# Reviewing a nanobody interface on an NfeD-like domain

The surface this nanobody covers is mostly β-strand, with hydrophobic side chains, backbone groups open to hydrogen bonding and an acidic loop alongside. It belongs to an NfeD-like C-terminal domain-containing protein from Actinomycetes.

Target sequence: MAADVIGKYARVTAAIKPGHLGEVVIEVRAGTERFLARAADSEAVIPKHAQVLVVGSLGGRTVEVVTV

Starting nanobody: EVQLVESGGGVVQPGGSLRLSCAASGFTFSSYTMYWYRQAAGIERELIASIRSNGDADYVKSVKGRFTISRDNSENTMYLQMNSLRAEDTGLYYCAKLDRSAIRRGLLGREPHLYWGQGTLVTVSS

Predicted structure:
Amino acid sequence: MAADVIGKYARVTAAIKPGHLGEVVIEVRAGTERFLARAADSEAVIPKHAQVLVVGSLGGRTVEVVTV
Amino acid sequence: EVQLVESGGGVVQPGGSLRLSCAASGFTFSSYTMYWYRQAAGIERELIASIRSNGDADYVKSVKGRFTISRDNSENTMYLQMNSLRAEDTGLYYCAKLDRSAIRRGLLGREPHLYWGQGTLVTVSS
């Protein structure tokens, strides 16, 4: 469930850009899961390989993240 | 100047309830996602809940079902209703918003780039 990932760290696997979803992988109980991601700061660019914190879920396996 | 002022902390018995408030000023509160974090002694701050401008909320697993985050955009205030409190909920509770200045400067750290209040202490003990 997307709610089980709030507060977890994730790694960016496709860059997050203004107006464009990226992708993150999150370590969960049964392994890793991929989520679409947007930044909480709508002007942020978060490059591939960056570490982020999952701060929200937007449904549809899409999460909102902040840089660390 | 951005200010976030937490209040409502105190000492409570296990199973009790508290309601925390975060008074915000110096920015357009209604357009920001707001966050609650907590910090127990000797541990890094950890996210516990978030609330978007439209009121949609997210919670970490450890508080889901016990805590409710809410906001009143007309009063520039966010709240955290904490029920069924446990000893492990003891800590300093902070409200936070994005710190776009730190993001633009590219500052990296162990904590998210968020602007923090001073915190309000919650102690759960018999």
């Amino acid at each position: 469930m997307a709610a089980d990932v709030i507060g977890k760290y994730a790694r960016v696997t496709a860059a997050i850009k203004p107006g464009h979803l990226g992708e993150v992988v999150i370590e969960v109980r049964a392994g890793t899961e991929r989520f679409l991601a947007r930044a909480a700061d709508s002007e942020a660019v978060i490059p591939k390989h960056a570490q982020v914190l999952v701060v929200g879920s937007l449904g549809g396996r899409t999460v909102e993240v902040v840089t660390v | 100047e951005v200010q976030l002022v937490e209040s409502g902390g105190g000492v409570v018995q296990p199973g009790g309830s508290l309601r925390l408030s975060c008074a915000a000023s110096g920015f357009t509160f209604s357009s920001y996602t707001m966050y609650w974090y907590r910090q127990a002694a000797g541990i890094e701050r950890e996210l516990i809940a978030s609330i978007r401008s439209n009121g949609d909320a997210d919670y970490v697993k450890s508080v889901k079902g016990r805590f409710t985050i809410s906001r009143d955009n007309s009063e520039n205030t966010m709240y955290l209703q904490m029920n069924s409190l446990r000893a492990e909920d003891t800590g300093l509770y902070y409200c936070a918003k994005l710190d776009r200045s730190a993001i633009r400067r590219g500052l990296l750290g162990r904590e998210p780039h968020l602007y923090w209040g001073q915190g309000t202490l919650v102690t759960v003990s018999s």

Residues are numbered sequentially along each chain, without an antibody numbering scheme. All structures and binding effects described here are computed, and none is measured in a laboratory.

In the starting model, binder Tyr35, Tyr37 and Leu47 cover the patch around target Leu53 and Val55. Ser50, Arg52 and Asp58 of CDR2 hydrogen-bond to the target backbone at Val55 and Ser57, while CDR3 reaches target Ala40, Asp41 and Thr67. Each variant adds one mutation to the parent, meaning the best design so far, and is compared with it.

## CDR3 at the target's C-terminus

With isoleucine in place of Pro112, the nanobody ranks about level with its parent. The proline grazes target Leu53, Val66, Thr67 and Val68, whereas isoleucine settles against Val66. Next door, binder His113 loses its backbone-to-backbone hydrogen bond with target Thr67. The gain and loss may cancel, and proline stays.

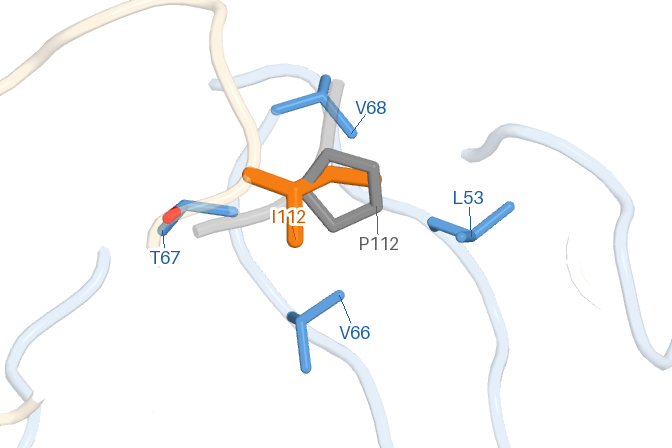
Isoleucine (orange) in place of Pro112 (gray), with target Leu53, Val66, Thr67 and Val68 in blue. Throughout, dashed lines are the polar contacts of just the one model drawn; the text goes by what most predictions agree on, which may be fewer bonds.

## CDR2 and the target backbone

Alanine in place of Arg52 scores below the parent and is not kept. Arginine donates a hydrogen bond to the backbone of target Ser57, which a methyl group cannot do. The variant has no reliably modelled position on the target, so the loss of that bond is only a plausible cause.

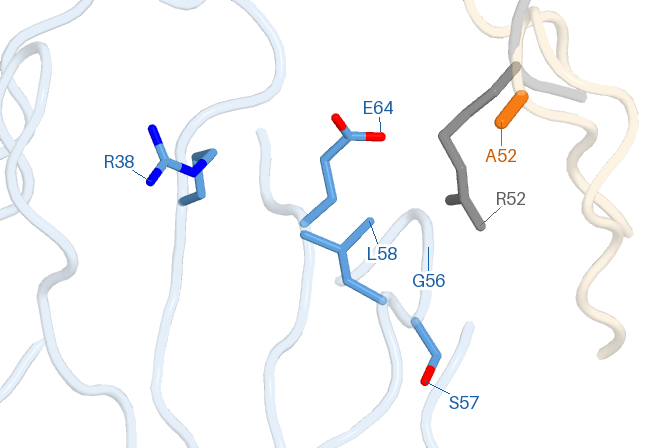
Alanine in place of Arg52, with target Arg38, Gly56, Ser57, Leu58 and Glu64.

## CDR3 from the acidic loop to the C-terminus

Tyrosine in place of Arg100 leaves predicted affinity essentially unchanged. The ring still lies against target Asp41 but cannot reproduce arginine's salt bridge. Binder Arg104 takes up a bridge to Asp41 and also meets target Glu43, which may compensate. Meanwhile, binder Leu98 loses contact with target Ala40 and Asp41, and the backbone bond from binder His113 to target Thr67 disappears. The parent keeps Arg100.

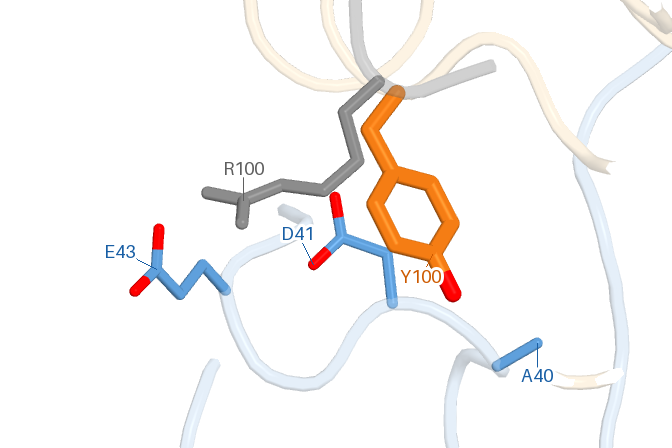
Tyrosine in place of Arg100, with target Ala40, Asp41 and Glu43.

Serine in place of Gly109 is expected to enhance affinity, and this variant becomes the parent. Either residue only brushes target Val68, but binder His113 now rests against target Thr67 and Val68. Serine allows fewer backbone conformations than glycine, so it may help indirectly by shaping the loop.

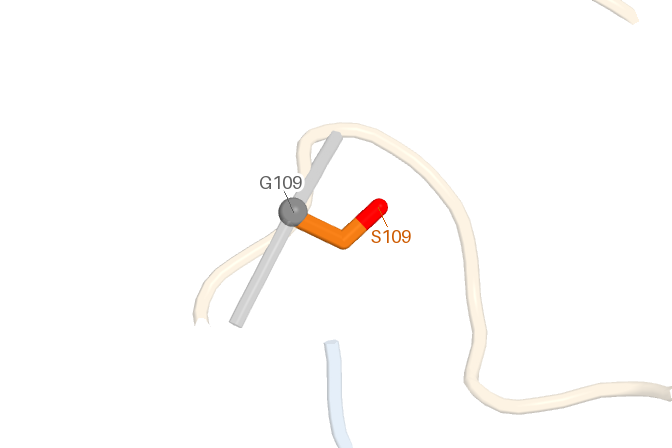
Serine in place of Gly109, with no target residue near enough to be drawn.

With tyrosine in place of Leu114, the design scores far above its parent, and the mutation is carried forward. Leucine makes glancing contact with target Val66, and tyrosine reaches both Val55 and Val66 just as lightly. Binder His113 loses its backbone bond to target Thr67 and its packing against Thr67 and Val68. A broad aromatic ring could suit the two valines, but these contacts do not explain so large a gain.

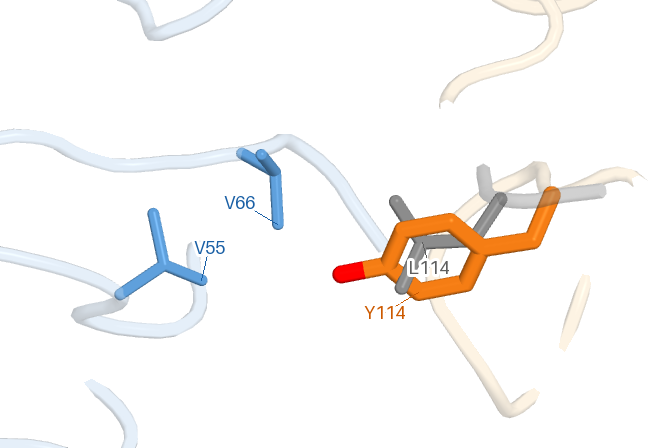
Tyrosine in place of Leu114, with target Val55 and Val66.

## CDR2 between target Ser57 and Glu64

On this parent, alanine in place of Arg52 ranks far lower. Here the arginine both hydrogen-bonds to the backbone of target Ser57 and forms a salt bridge with target Glu64, despite the nearby positive charge of target Arg38. Alanine holds no lasting contact with the target. Any relief from charge repulsion appears small beside the two lost interactions.

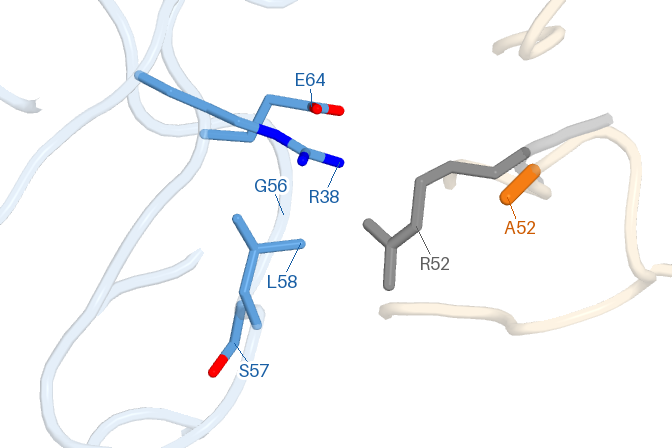
Alanine in place of Arg52, with target Arg38, Ser57 and Glu64 among the residues shown.

Phenylalanine in place of Arg52 underperforms by a wide margin in silico. Its ring leans on target Leu58 but offers neither a donor for Ser57 nor a charge for Glu64. Hydrophobic bulk seems a poor substitute for those polar contacts.

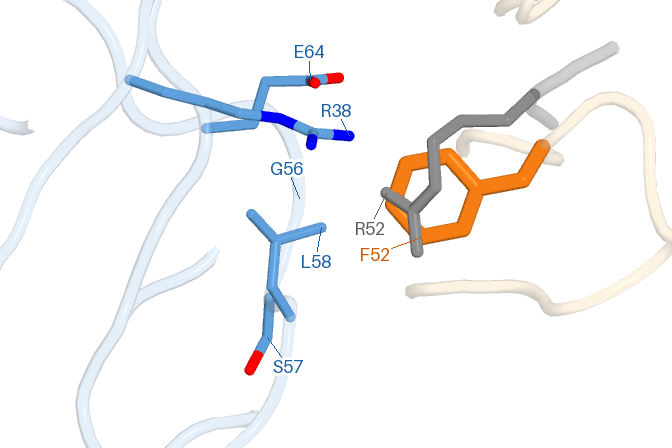
Phenylalanine in place of Arg52, near target Arg38, Ser57, Leu58 and Glu64.

The variant with lysine in place of Arg52 is predicted to bind much more weakly. Lysine preserves the salt bridge to target Glu64 but misses the Ser57 backbone, and binder Leu98 comes away from target Ala40. Charge alone appears insufficient: arginine's branched guanidinium can span two partners more readily than a single amine. Arg52 stays in the parent.

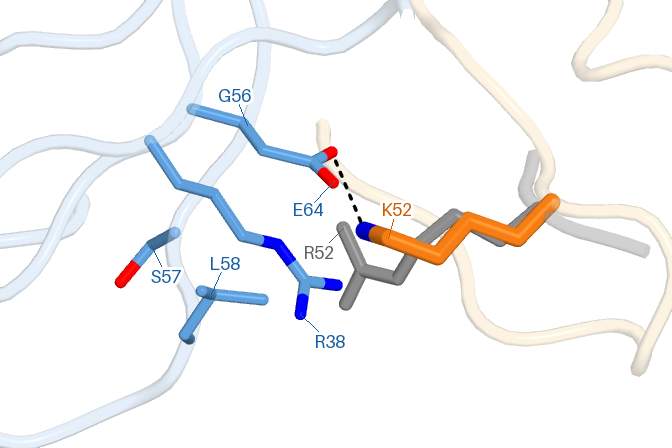
Lysine in place of Arg52, near target Arg38, Ser57, Leu58 and Glu64.

## CDR3 around the acidic loop

Asparagine in place of Asp99 outperforms the parent in silico and is carried forward. Neither side chain has a stable contact with the target. Elsewhere, binder Tyr37 gains packing against target Leu53 and binder His113 a hydrogen bond to target Thr67, while binder Pro112 leaves target Val66 and Val68. Removing a negative charge may alter the loop's shape or ease its approach to an acidic surface, though the contacts establish neither.

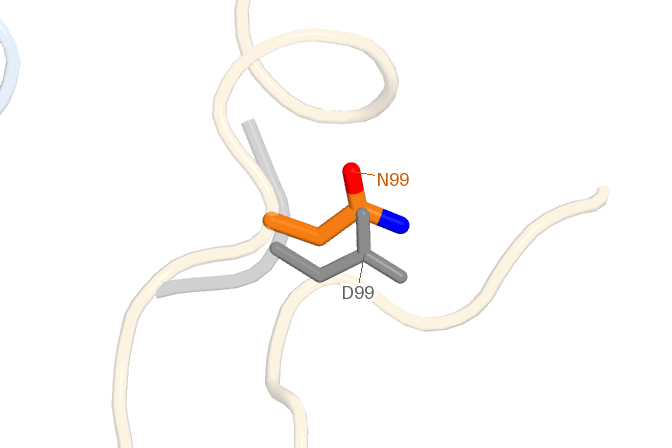
Asparagine in place of Asp99, with no target residue close enough to appear.

Threonine in place of Arg104 is expected to reduce affinity and is set aside. Arginine lies along target Asp41 and Glu43 and forms a salt bridge with Asp41, whereas the short, neutral threonine makes no steady contact. Binder Arg100 picks up a bridge to Asp41, apparently without making up for the loss.

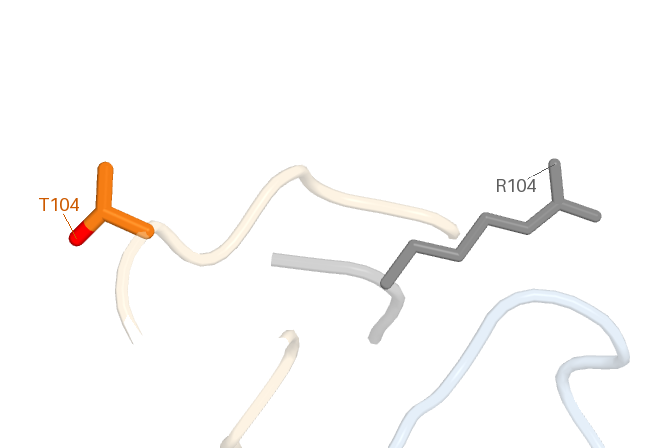
Threonine in place of Arg104, with the old binder laid onto the new pose and no target residue near enough to be drawn.

Isoleucine in place of Leu98 ranks lower, so leucine remains. Leucine sits against target Val66, while isoleucine meets target Asp41 instead. Binder Arg104 loses its packing against that aspartate, although binder Leu47 gains contact with target Leu53. The two isomers differ in where they branch, which suggests that shape decides whether this position finds its hydrophobic partner.

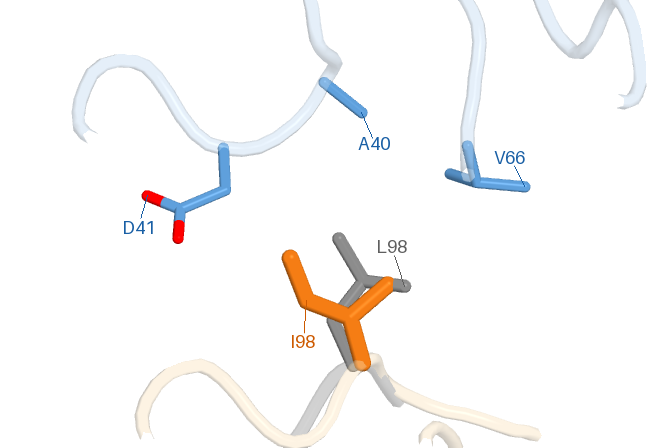
Isoleucine in place of Leu98, with target Ala40, Asp41 and Val66.

## CDR1 and CDR2

With Asn99 now in the parent, lysine in place of Arg52 scores below it and is not adopted. Like arginine, lysine pairs with target Glu64 and sits close to target Arg38. The one contact missing is the hydrogen bond to the backbone of target Ser57, which strengthens the inference that this bond matters.

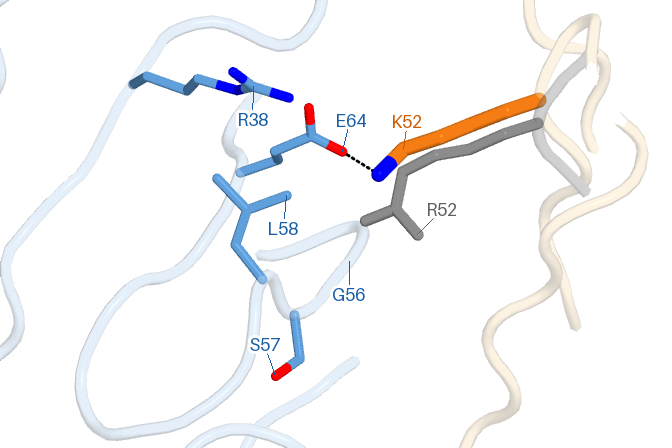
Lysine in place of Arg52, with target Arg38, Gly56, Ser57, Leu58 and Glu64.

Valine in place of Tyr35 ranks far below the parent. The CDR1 tyrosine covers target Val55, and valine, though hydrophobic, may be too short to do so. That reading is tentative because the variant cannot be placed on the target with confidence.

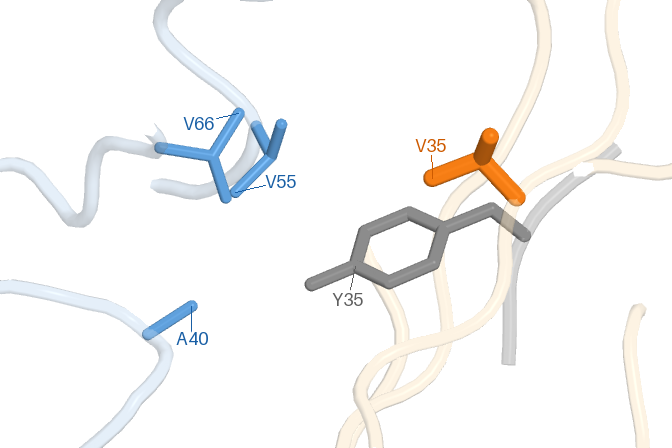
Valine in place of Tyr35, with target Ala40, Val55 and Val66.

Glycine in place of Tyr35 is expected to reduce affinity sharply. This position loses its hold on target Val55, and the nanobody shifts. Binder Arg52 moves away from target Arg38 and trades its backbone hydrogen bond at Ser57 for one at Val55, while binder Tyr37 leaves target Leu53. Binder Leu47 and Ser50 gain packing against target Gly7 and Val55, respectively. Both replacements suggest that the large ring helps seat the nanobody, and Tyr35 is retained.

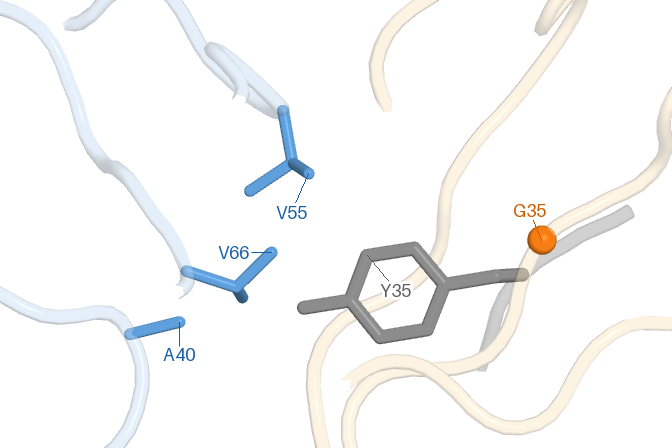
Glycine in place of Tyr35, with target Ala40, Val55 and Val66.

With alanine in place of Asp58, the nanobody is predicted to bind more weakly. Aspartate fits against target Ile6 and Gly56 and accepts a hydrogen bond from the Ser57 backbone, whereas alanine only skims Ile6, Val55 and Gly56. Binder Arg52 also loses its bond to target Ser57, so the two CDR2 side chains may support each other. The parent keeps Asp58.

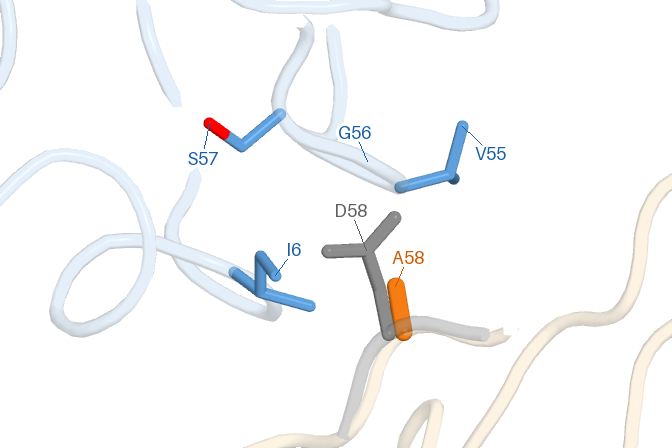
Alanine in place of Asp58, with target Ile6, Val55, Gly56 and Ser57.

Tyrosine in place of Arg52 scores far below the parent and is dropped. Tyrosine hydrogen-bonds to target Glu64, but the salt bridge and the bond to target Ser57 are gone. In CDR3, Arg104 loses its packing and salt bridge with target Asp41, which binder Leu98 now contacts. One neutral hydrogen bond seems unable to replace arginine's pair of interactions.

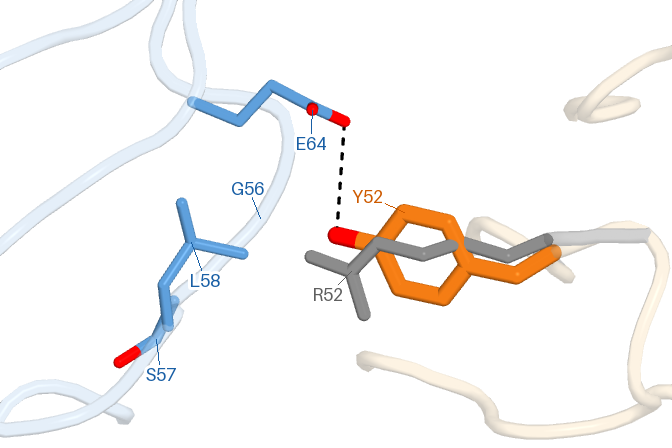
Tyrosine in place of Arg52, with target Gly56, Ser57, Leu58 and Glu64.

Aspartate in place of Ser31 makes no appreciable difference to the ranking, and serine stays. Neither residue engages the target steadily, which probably explains why this CDR1 position tolerates the added charge.

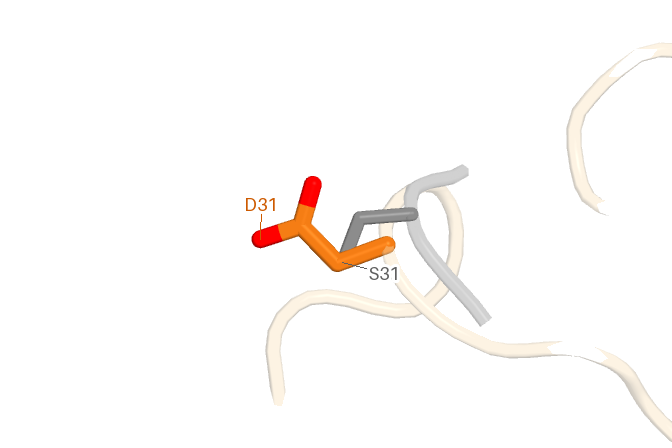
Aspartate in place of Ser31, with no target residue near enough to be shown.

## The interface as a whole

The best design has asparagine in place of Asp99, serine in place of Gly109 and tyrosine in place of Leu114. It ranks far higher than the starting nanobody, and its interface is modelled with confidence.

Final nanobody: EVQLVESGGGVVQPGGSLRLSCAASGFTFSSYTMYWYRQAAGIERELIASIRSNGDADYVKSVKGRFTISRDNSENTMYLQMNSLRAEDTGLYYCAKLNRSAIRRGLLSREPHYYWGQGTLVTVSS

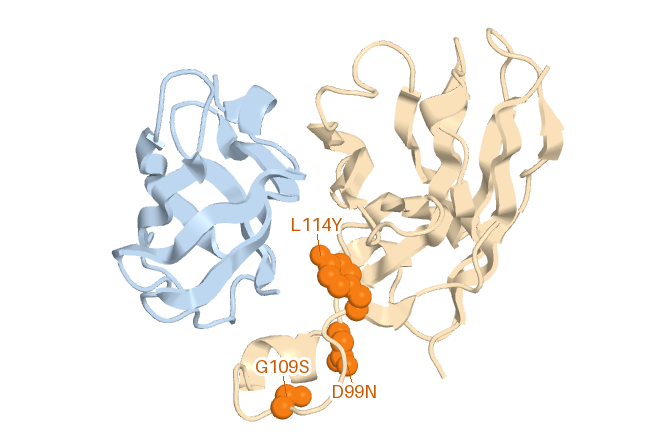
The whole final complex, with the target in pale blue, the binder in pale orange and the side chains that differ from the start as orange spheres.

The predictions favor hydrophobic cover over the target's strands. Binder Tyr35 and Leu47 lie on target Val55, binder Tyr37 on target Leu53, and binder Leu98 and Tyr114 on target Val66 in the final model. Among the residues compared, tyrosine is preferred at binder positions 35 and 114, and leucine at 98.

They also favor well-placed polar groups: binder Arg52 linking target Ser57 and Glu64, binder Asp58 bonding to the Ser57 backbone, and binder Arg104 reaching target Asp41. Binder Ser50 and His113 add hydrogen bonds to target Val55 and Thr67, though neither position is varied here. Within CDR3, neutral Asn99 and Ser109 are preferred, probably for indirect reasons.

The changes to avoid in the binder, according to these predictions, are shrinking Tyr35, moving the branch point of Leu98, putting short neutral residues at 58 or 104, and exchanging Arg52 for a small residue, an aromatic one or even lysine.